Engineer: The target is a BolA family transcriptional regulator from Pseudomonadota: MNIAQFLKDKFPDAEISADGADCSTRLLIVSSHFEGLPTLARHRLVMSSLKEQFQSGEVHALSLETKTPSEIS

The starting antibody Fv, numbered sequentially along each chain, is: VH: EVKLQESGGGLVQPGGSMKLSCVASGFTFSDEVMSWVRQSPEKGLEWVAEIDRKKDGSATHYAESVKGKFIISRDDSKSRLYLQMNSLRAEDTGIYYCVLASLSGPPPDYWGQGTSVTVSS VL: DIQLTQSPAFMAASPGEKVTITCSVSSSSIYDDVHWYQQKSETSPKPWIYGTSNLVSGVPVRFSGSGSGTSYSLTISSMEAEDAATYYCQQYDPVTITFGGGTKLEIK

Backbone model:
């Protein structure tokens, strides 16, 4: 499973940078969907999109950095 | 081996103040979001407040029921979470839990044992 | 403003009985899931099921969770004495956390 491509389909406006291998992935996600959300809410939003992948074992762990476009410029 | 230990509870008169503390170990405290949750027989489990990790500016968020009277804070050098409670009323009576919500995956939150707060004349 | 209503509030079951506890949510969250906690007397709540259906490590396989939208359930396929506890459902609203009122489950 390409986690970055799966998340891109869920968040088409997102810029996603992935590092790591297999089921242990580090992701930087930049999306306007995070506007107005505190950190934990952003991470939960991403994690809820992947609940089937965690349930099946395709993903064991995921390290997230979540930013809005304004937070990186 | 995440450990969370709350302290500072006890009996306080209405209108009084109290500061709760939580000592954390077994993880990098400054990298995590921390929360307080309370429990009473009348209202059950209620989220109280949360504070973001250090690199997100330690931003704070509060339940409406405590906004303006409770202050959550953290000392990352001591791995401690705090809750300053002011203008206490009977409805603030309950057990207060220190909670770690993992940012790295869906595995469960970690809860301390709780500290008891009783607001009574 | 999300409200979680658990049903029943109290239930007793004999060993071996199937138990189902429900959690109705006043509106769907953007996360489309519910979490469950088990609490025994004199202890803190313990995470039990996350993301609607995923068992926390160490939770017996006789437990399961299901649901979506506004209707969720926790099921015990065969009640055991150690399952007597209070069960809470919980949902995240983007900036707040809401719990159900609890279901107290006793062994007959």
């Amino acid at each position: 499973m390409n986690i970055a491509q799966f998340l891109k389909d869920k968040f088409p406006d997102a810029e996603i940078s992935a590092d790591g291998a297999d089921c242990s992935t580090r992701l930087l996600i930049v999306s306007s969907h995070f506007e107005g959300l505190p950190t934990l809410a952003r991470h939960r939003l991403v994690m809820s999109s992947l609940k089937e992948q965690f349930q099946s074992g395709e993903v064991h762990a995921l390290s997230l950095e979540t930013k809005t476009p304004s937070e990186i410029s | 081996e995440v450990k969370l230990q709350e302290s500072g509870g006890g009996l306080v008169q209405p209108g009084g103040s109290m500061k709760l503390s939580c000592v954390a170990s077994g993880f990098t405290f400054s990298d995590e979001v921390m929360s307080w949750v309370r429990q009473s027989p009348e209202k059950g489990l209620e989220w109280v407040a949360e504070i973001d990790r250090k690199k997100d500016g330690s931003a704070t968020h509060y339940a409406e029921s405590v906004k303006g009277k409770f202050i959550i804070s953290r000392d990352d050098s001591k791995s401690r979470l705090y809750l300053q409670m002011n203008s206490l009323r009977a409805e603030d009576t309950g057990i207060y839990y220190c909670v770690l919500a993992s940012l790295s995956g869906p595995p469960p939150d970690y809860w301390g044992q709780g500290t008891s707060v009783t607001v009574s004349s | 403003d999300i409200q979680l209503t658990q049903s029943p509030a109290f239930m007793a079951a004999s060993p071996g009985e199937k138990v189902t506890i429900t959690c109705s949510v006043s509106s769907s969250s953007i996360y489309d899931d519910v979490h469950w906690y088990q609490q025994k007397s004199e202890t803190s709540p313990k995470p039990w099921i996350y993301g609607t259906s995923n068992l926390v490590s160490g939770v017996p396989v006789r437990f399961s969770g299901s649901g979506s939208g506004t209707s969720y359930s926790l099921t015990i396929s065969s009640m055991e004495a150690e399952d007597a506890a209070t069960y809470y459902c919980q949902q995240y609203d983007p900036v707040t956390i809401t719990f159900g009122g609890g279901t107290k489950l006793e062994i007959k």

Analyst: Every structure and binding verdict here is predicted from a model of the interface, not measured.

Engineer: What happens with heavy D52M, S104N and P106D together?

Analyst: This variant is expected to be a weaker binder, so the starting design stays. In CDR-H3, heavy S104 originally forms a backbone hydrogen bond with target L62 and heavy P106 rests on target F54, while heavy D52 in CDR-H2 only grazes the target. The variant has no reliable pose, and no single replacement can be blamed.

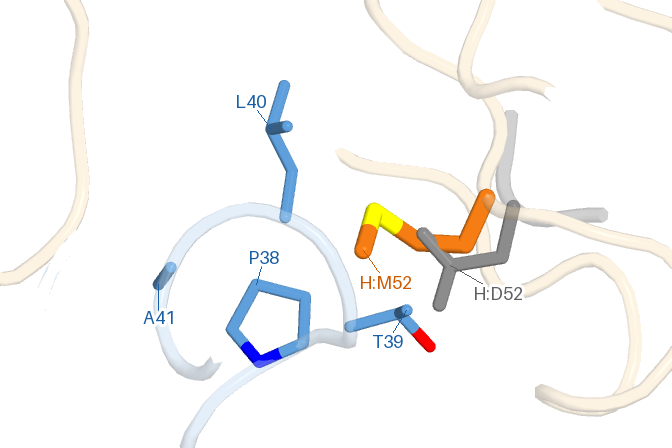
Heavy D52M overlaid on the earlier pose, with the old side chain gray, the new one orange and target P38, T39, L40 and A41 blue. In every panel, a dashed line is a polar contact in that particular model; the text counts only contacts that most of the models share.

Engineer: What about light Y31I, in CDR-L1?

Analyst: It is expected to be a stronger binder and becomes the best design so far. Tyrosine hydrogen-bonds to the backbone of target A41 and lies against R44 and L45. Isoleucine gives up that bond but packs against all three, suggesting that a compact nonpolar side chain suits this helix surface.

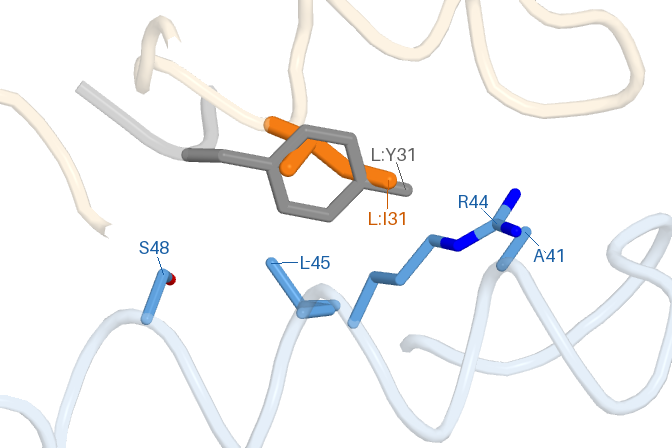
Light Y31I beside target A41, R44, L45 and S48.

Engineer: And heavy D56H, L103I and G105I?

Analyst: A stronger binder is expected, and all three carry forward. In CDR-H3, heavy G105 hardly reaches the target, whereas isoleucine packs against target H43, M47, F54 and L64 and bonds backbone to backbone with L62. Heavy I103 trades packing on target T39 and H43 for a backbone hydrogen bond to H43. In CDR-H2, heavy H56 hydrogen-bonds to target E65 where aspartate reaches T39. Filling a largely hydrophobic patch plausibly helps, though this variant cannot apportion the credit.

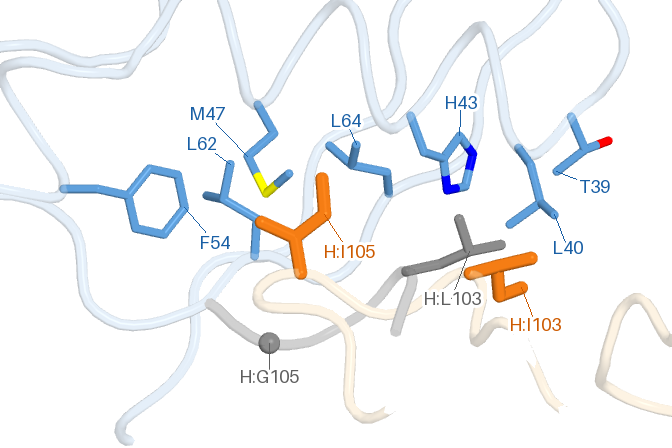
Heavy G105I and L103I with target T39, L40, H43, M47, F54, L62 and L64.

Engineer: How does light I31Y fare in this new background?

Analyst: With tyrosine back, the design is expected to be a weaker binder. The bond to the target A41 backbone returns and the ring also reaches target S48, but light D32 loses its salt bridge to target K51, and light S53 its hydrogen bond to target Q55. The larger ring may disturb its neighbors, and isoleucine stays.

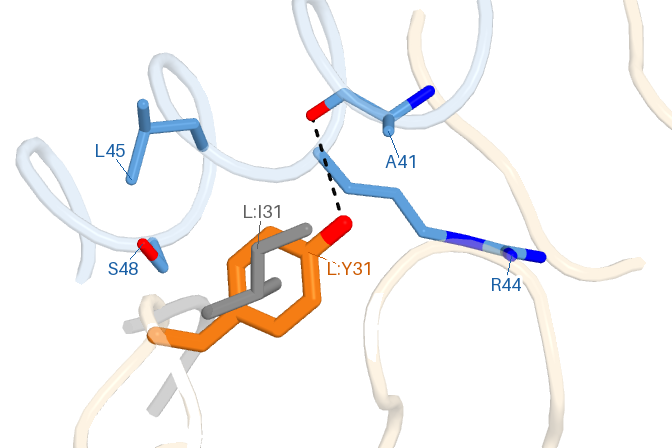
Light I31Y beside target A41, R44, L45 and S48.

Engineer: What do light S53A, Y92F and P94N do?

Analyst: The variant is expected to be a comparable binder and is not adopted. Light A53 in CDR-L2 loses the hydrogen bond to target Q55. In CDR-L3, light N94 loses proline's packing against target L37, while light F92 keeps target R44 and adds L40. These changes may offset each other, or each may matter little.

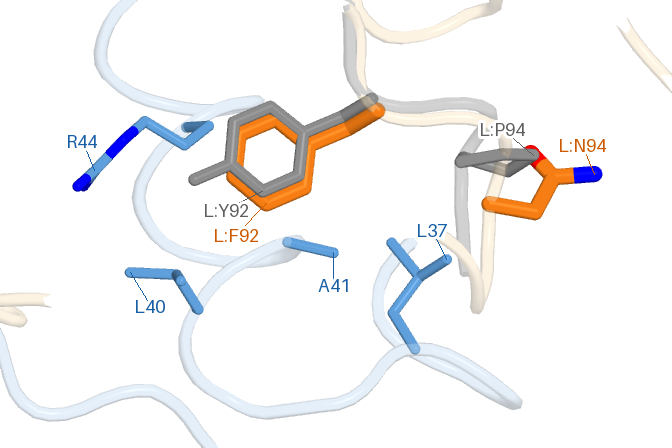
Light Y92F and P94N with target L37, L40, A41 and R44.

Engineer: Suppose heavy I103L is made alone.

Analyst: That is expected to be a weaker binder, so heavy I103 remains. Leucine touches target H43 without the backbone hydrogen bond, and the antibody shifts. Heavy E50 gains a salt bridge to target R44, but heavy D52 loses its hydrogen bond to target T39, and heavy H61 its packing against target P38. Isoleucine branches closer to the backbone, which may hold the loop in a better shape.

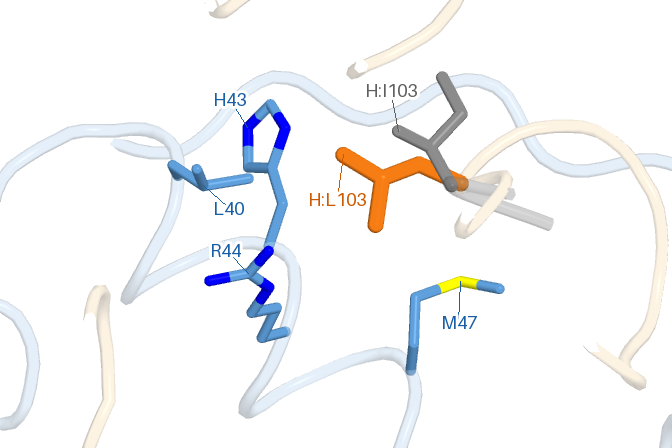
Heavy I103L near target L40, H43, R44 and M47, with the old binder overlaid on the new pose.

Engineer: And light V95W, in CDR-L3?

Analyst: A much weaker binder is expected. Valine sits against target P38, while tryptophan meets G36 instead, and heavy I105 stops packing against target H43 and M47. The indole seems too bulky for this target loop, with effects that reach the heavy chain.

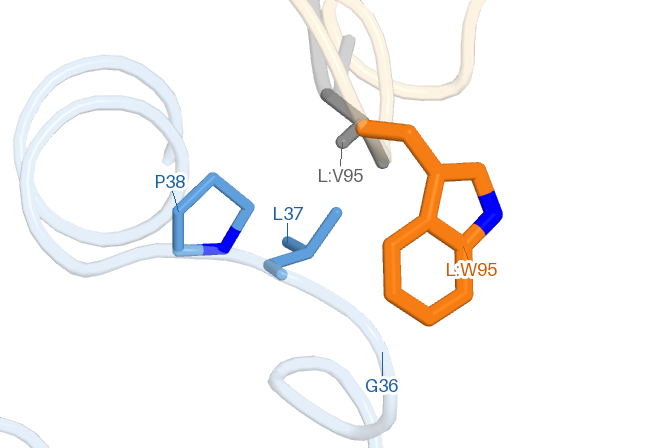
Light V95W beside target G36, L37 and P38.

Engineer: How about light D32G, S53E and V95Y?

Analyst: This combination is expected to be a much weaker binder. Glycine removes the salt bridge and backbone hydrogen bond between light D32 and target K51. Light E53 loses the bond to target Q55, and light Y95, like tryptophan, moves from target P38 to G36. Any of these could contribute.

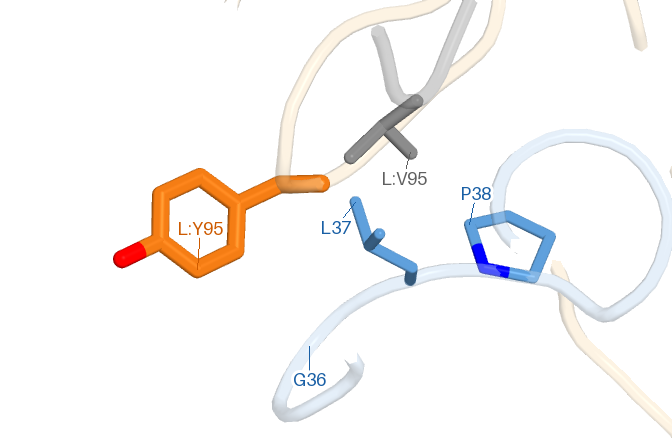
Light V95Y beside target G36, L37 and P38.

Engineer: What does light D32E do by itself?

Analyst: It is expected to be a much weaker binder despite keeping the charge. Aspartate in this CDR-L1 position holds target K51, and glutamate's extra methylene may spoil that geometry. With no dependable pose for the variant, the contacts cannot confirm this.

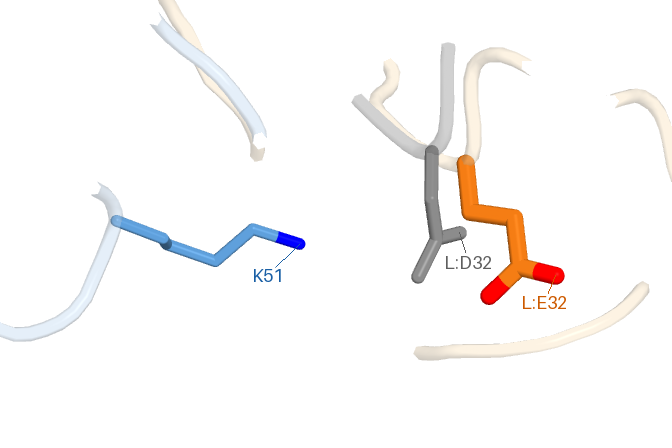
Light D32E overlaid on the earlier pose, near target K51.

Engineer: How does light V95F compare?

Analyst: Phenylalanine is expected to give a weaker binder, so valine stays. The ring leaves target P38 and only brushes G36 and L37. Heavy W47 picks up target P38, but heavy S102 and I105 lose their backbone hydrogen bonds to target R44 and L62, respectively. The penalty is milder than with tryptophan, which fits a limit on size.

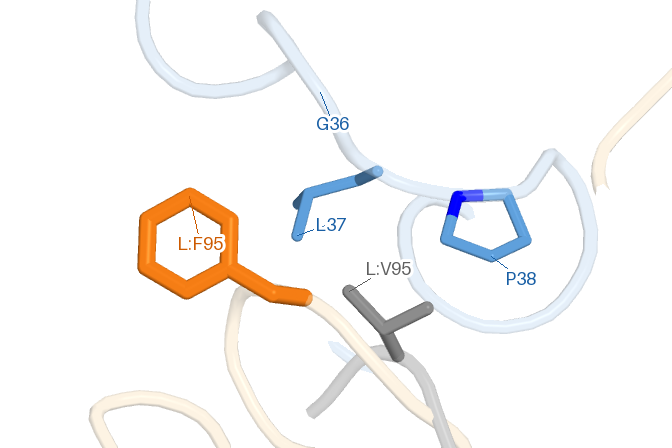
Light V95F beside target G36, L37 and P38.

Engineer: What of heavy S102D with light I31K and P94L?

Analyst: The expectation is a much weaker binder. In the best design so far, heavy S102 makes a backbone hydrogen bond to target R44, light I31 packs against that same arginine, and light P94 touches target L37. Lysine near arginine could be repulsive, but the variant's placement is too uncertain to show a cause.

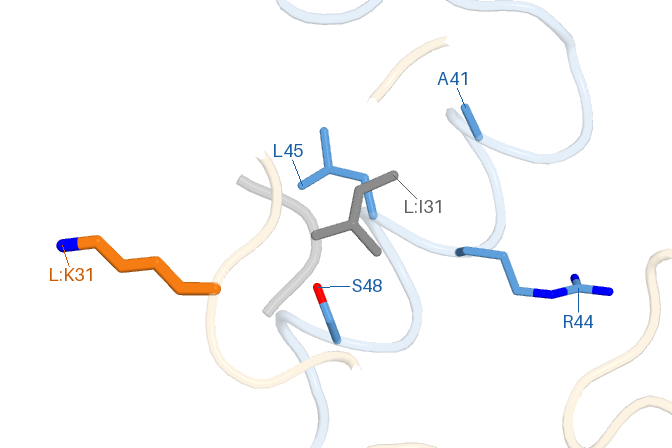
Light I31K overlaid on the earlier pose, near target A41, R44, L45 and S48.

Engineer: And heavy E50F and P106I with light I30M?

Analyst: This too is expected to be a much weaker binder. Beforehand, heavy P106 rests against target A61, while heavy E50 and light I30 only skim the target. Losing proline could loosen CDR-H3, but the variant has no trustworthy pose, and the contacts leave the result unexplained.

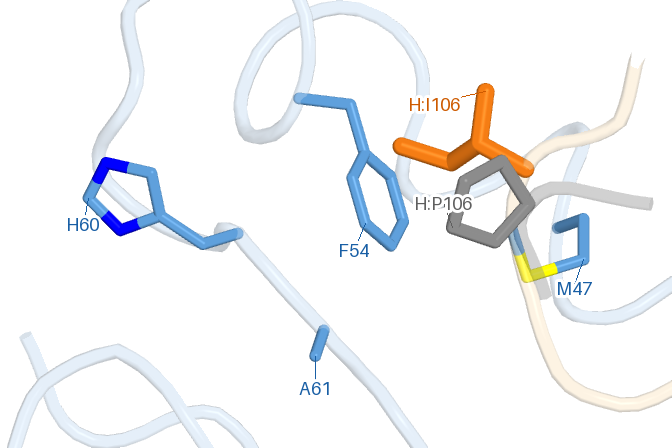
Heavy P106I near target M47, F54, H60 and A61.

Engineer: What follows from light I31V, D32S and Y92R?

Analyst: Together they are expected to make a much weaker binder. The antibody moves, light V31 loses the packing against target A41, R44 and L45, and light S32 no longer holds target K51. Light R92 puts a positive charge near target R44, where tyrosine offers a ring to lie against. Both lost contacts and repulsion may contribute.

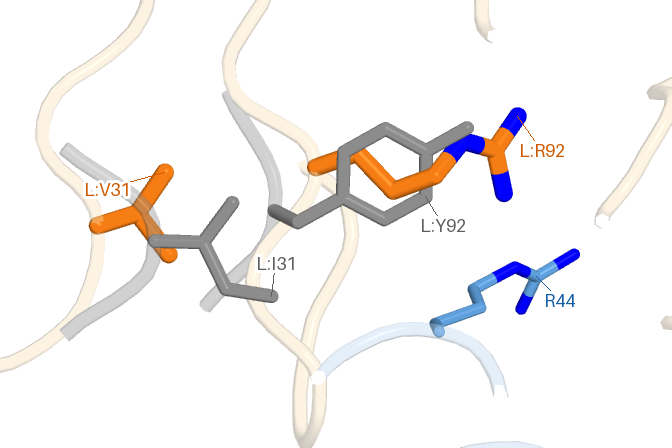
Light I31V and Y92R near target R44, with the old binder overlaid on the new pose.

Engineer: What about heavy P107T, in CDR-H3?

Analyst: It is expected to be a weaker binder. Proline lies against target R44 and M47, whereas threonine scarcely reaches R44. Heavy I105 also loses its packing against target H43, M47 and F54, so proline's rigid ring may help aim that isoleucine at its patch.

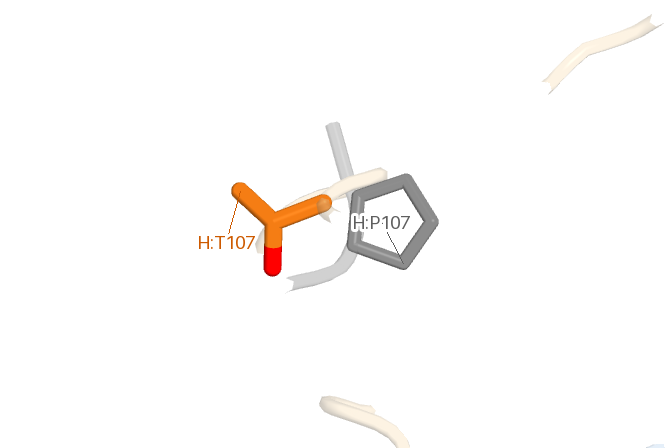
Heavy P107T, with the old binder overlaid on the new pose and no target residue close enough to draw.

Engineer: Suppose heavy R53S and S102H come with light D33N.

Analyst: A much weaker binder is expected. Heavy R53 has only faint contacts to lose, but heavy H102 gives up the backbone hydrogen bond to target R44. Neutral light N33 keeps a hydrogen bond to target K51 in place of aspartate's salt bridge. The antibody also settles differently, so the effects cannot be separated.

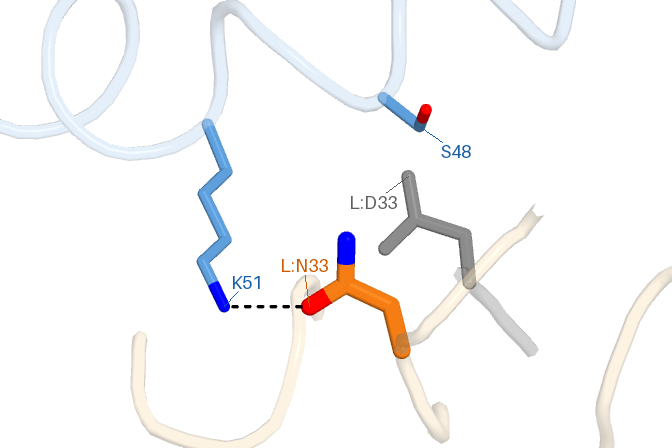
Light D33N beside target S48 and K51.

Engineer: And heavy P108E, in CDR-H3?

Analyst: This variant is expected to be a stronger binder and becomes the best design so far. Neither proline nor glutamate makes lasting contact with the target, and heavy H56 loses its hydrogen bond to target E65. The contacts do not explain the gain.

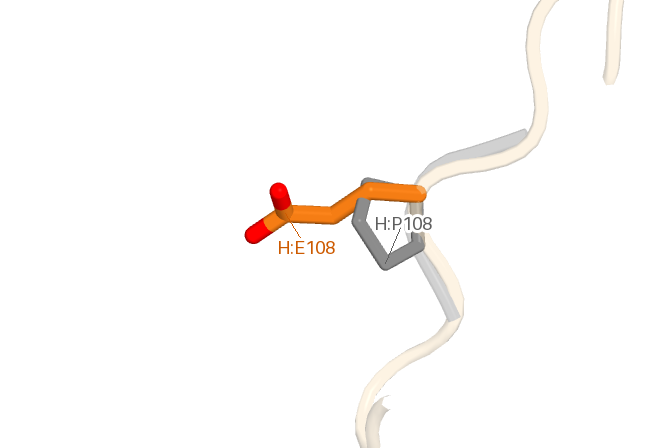
Heavy P108E, with no target residue close enough to draw.

Engineer: How do heavy D52Y and H56D fare with light S53T?

Analyst: They are expected to yield a weaker binder and are not kept. Heavy Y52 exchanges a hydrogen bond to target T39 for packing against P38, T39 and L40, while heavy D56 bonds to target T39, which histidine only grazes. Light T53 touches target Q55 without serine's hydrogen bond. The new contacts may not repay the lost ones.

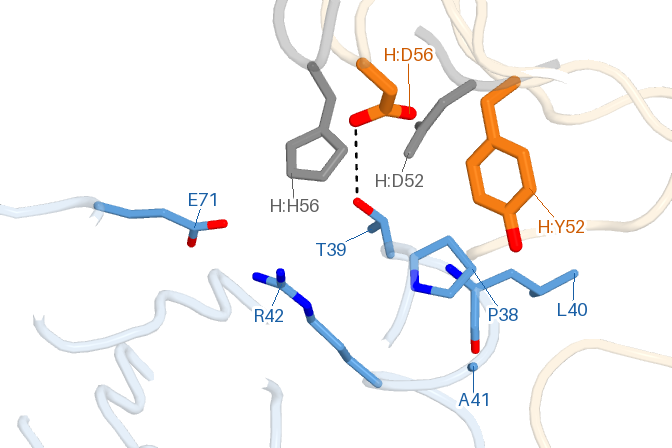
Heavy D52Y and H56D with target P38, T39, L40, A41, R42 and E71.

Engineer: What does heavy I105N do?

Analyst: It is expected to be a much weaker binder. Isoleucine packs against target H43, M47, F54, L62 and L64. Asparagine retains only F54 and loses the backbone bond to L62 as the antibody shifts. The two are similar in size, suggesting that this patch needs a nonpolar partner.

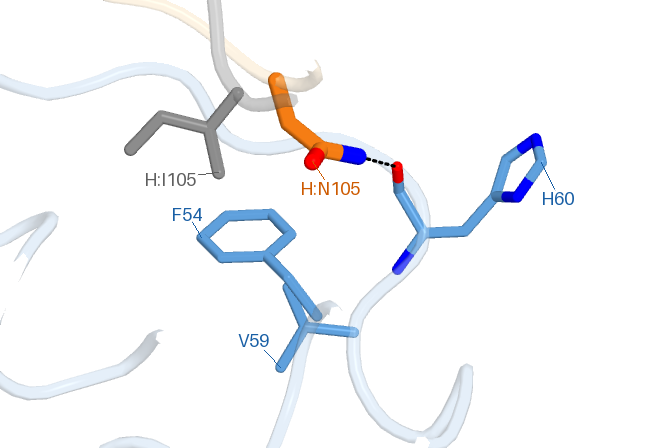
Heavy I105N near target F54, V59 and H60, with the old binder overlaid on the new pose.

Engineer: Which design is best overall?

Analyst: The one carrying light Y31I and heavy D56H, L103I, G105I and P108E. It is expected to be a much stronger binder than the start, with moderate confidence in its modeled interface. Its sequence is: VH: EVKLQESGGGLVQPGGSMKLSCVASGFTFSDEVMSWVRQSPEKGLEWVAEIDRKKHGSATHYAESVKGKFIISRDDSKSRLYLQMNSLRAEDTGIYYCVLASISIPPEDYWGQGTSVTVSS VL: DIQLTQSPAFMAASPGEKVTITCSVSSSSIIDDVHWYQQKSETSPKPWIYGTSNLVSGVPVRFSGSGSGTSYSLTISSMEAEDAATYYCQQYDPVTITFGGGTKLEIK

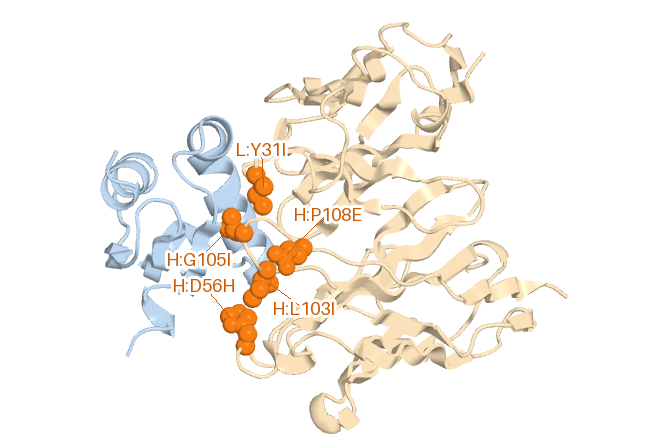
The final complex, with the target pale blue, the binder pale orange and side chains that differ from the start as orange spheres.

Engineer: What does this target want from a binder?

Analyst: The predictions favor a hydrophobic anchor, heavy I105, against target H43, M47, F54, L62 and L64, supported by branched heavy I103 and rigid heavy P107. They also prefer heavy E108, for no evident contact reason. On the light chain they favor nonpolar I31 against target A41, R44 and L45, short acidic D32 and probably D33 beside target K51, and small V95 against target P38.

They disfavor aromatic rings at light 31 and 95, a longer acid at light 32, leucine at heavy 103, and polar replacements at heavy 105 and 107. Positive charge near target R44 also looks risky, though that evidence comes only from combined replacements.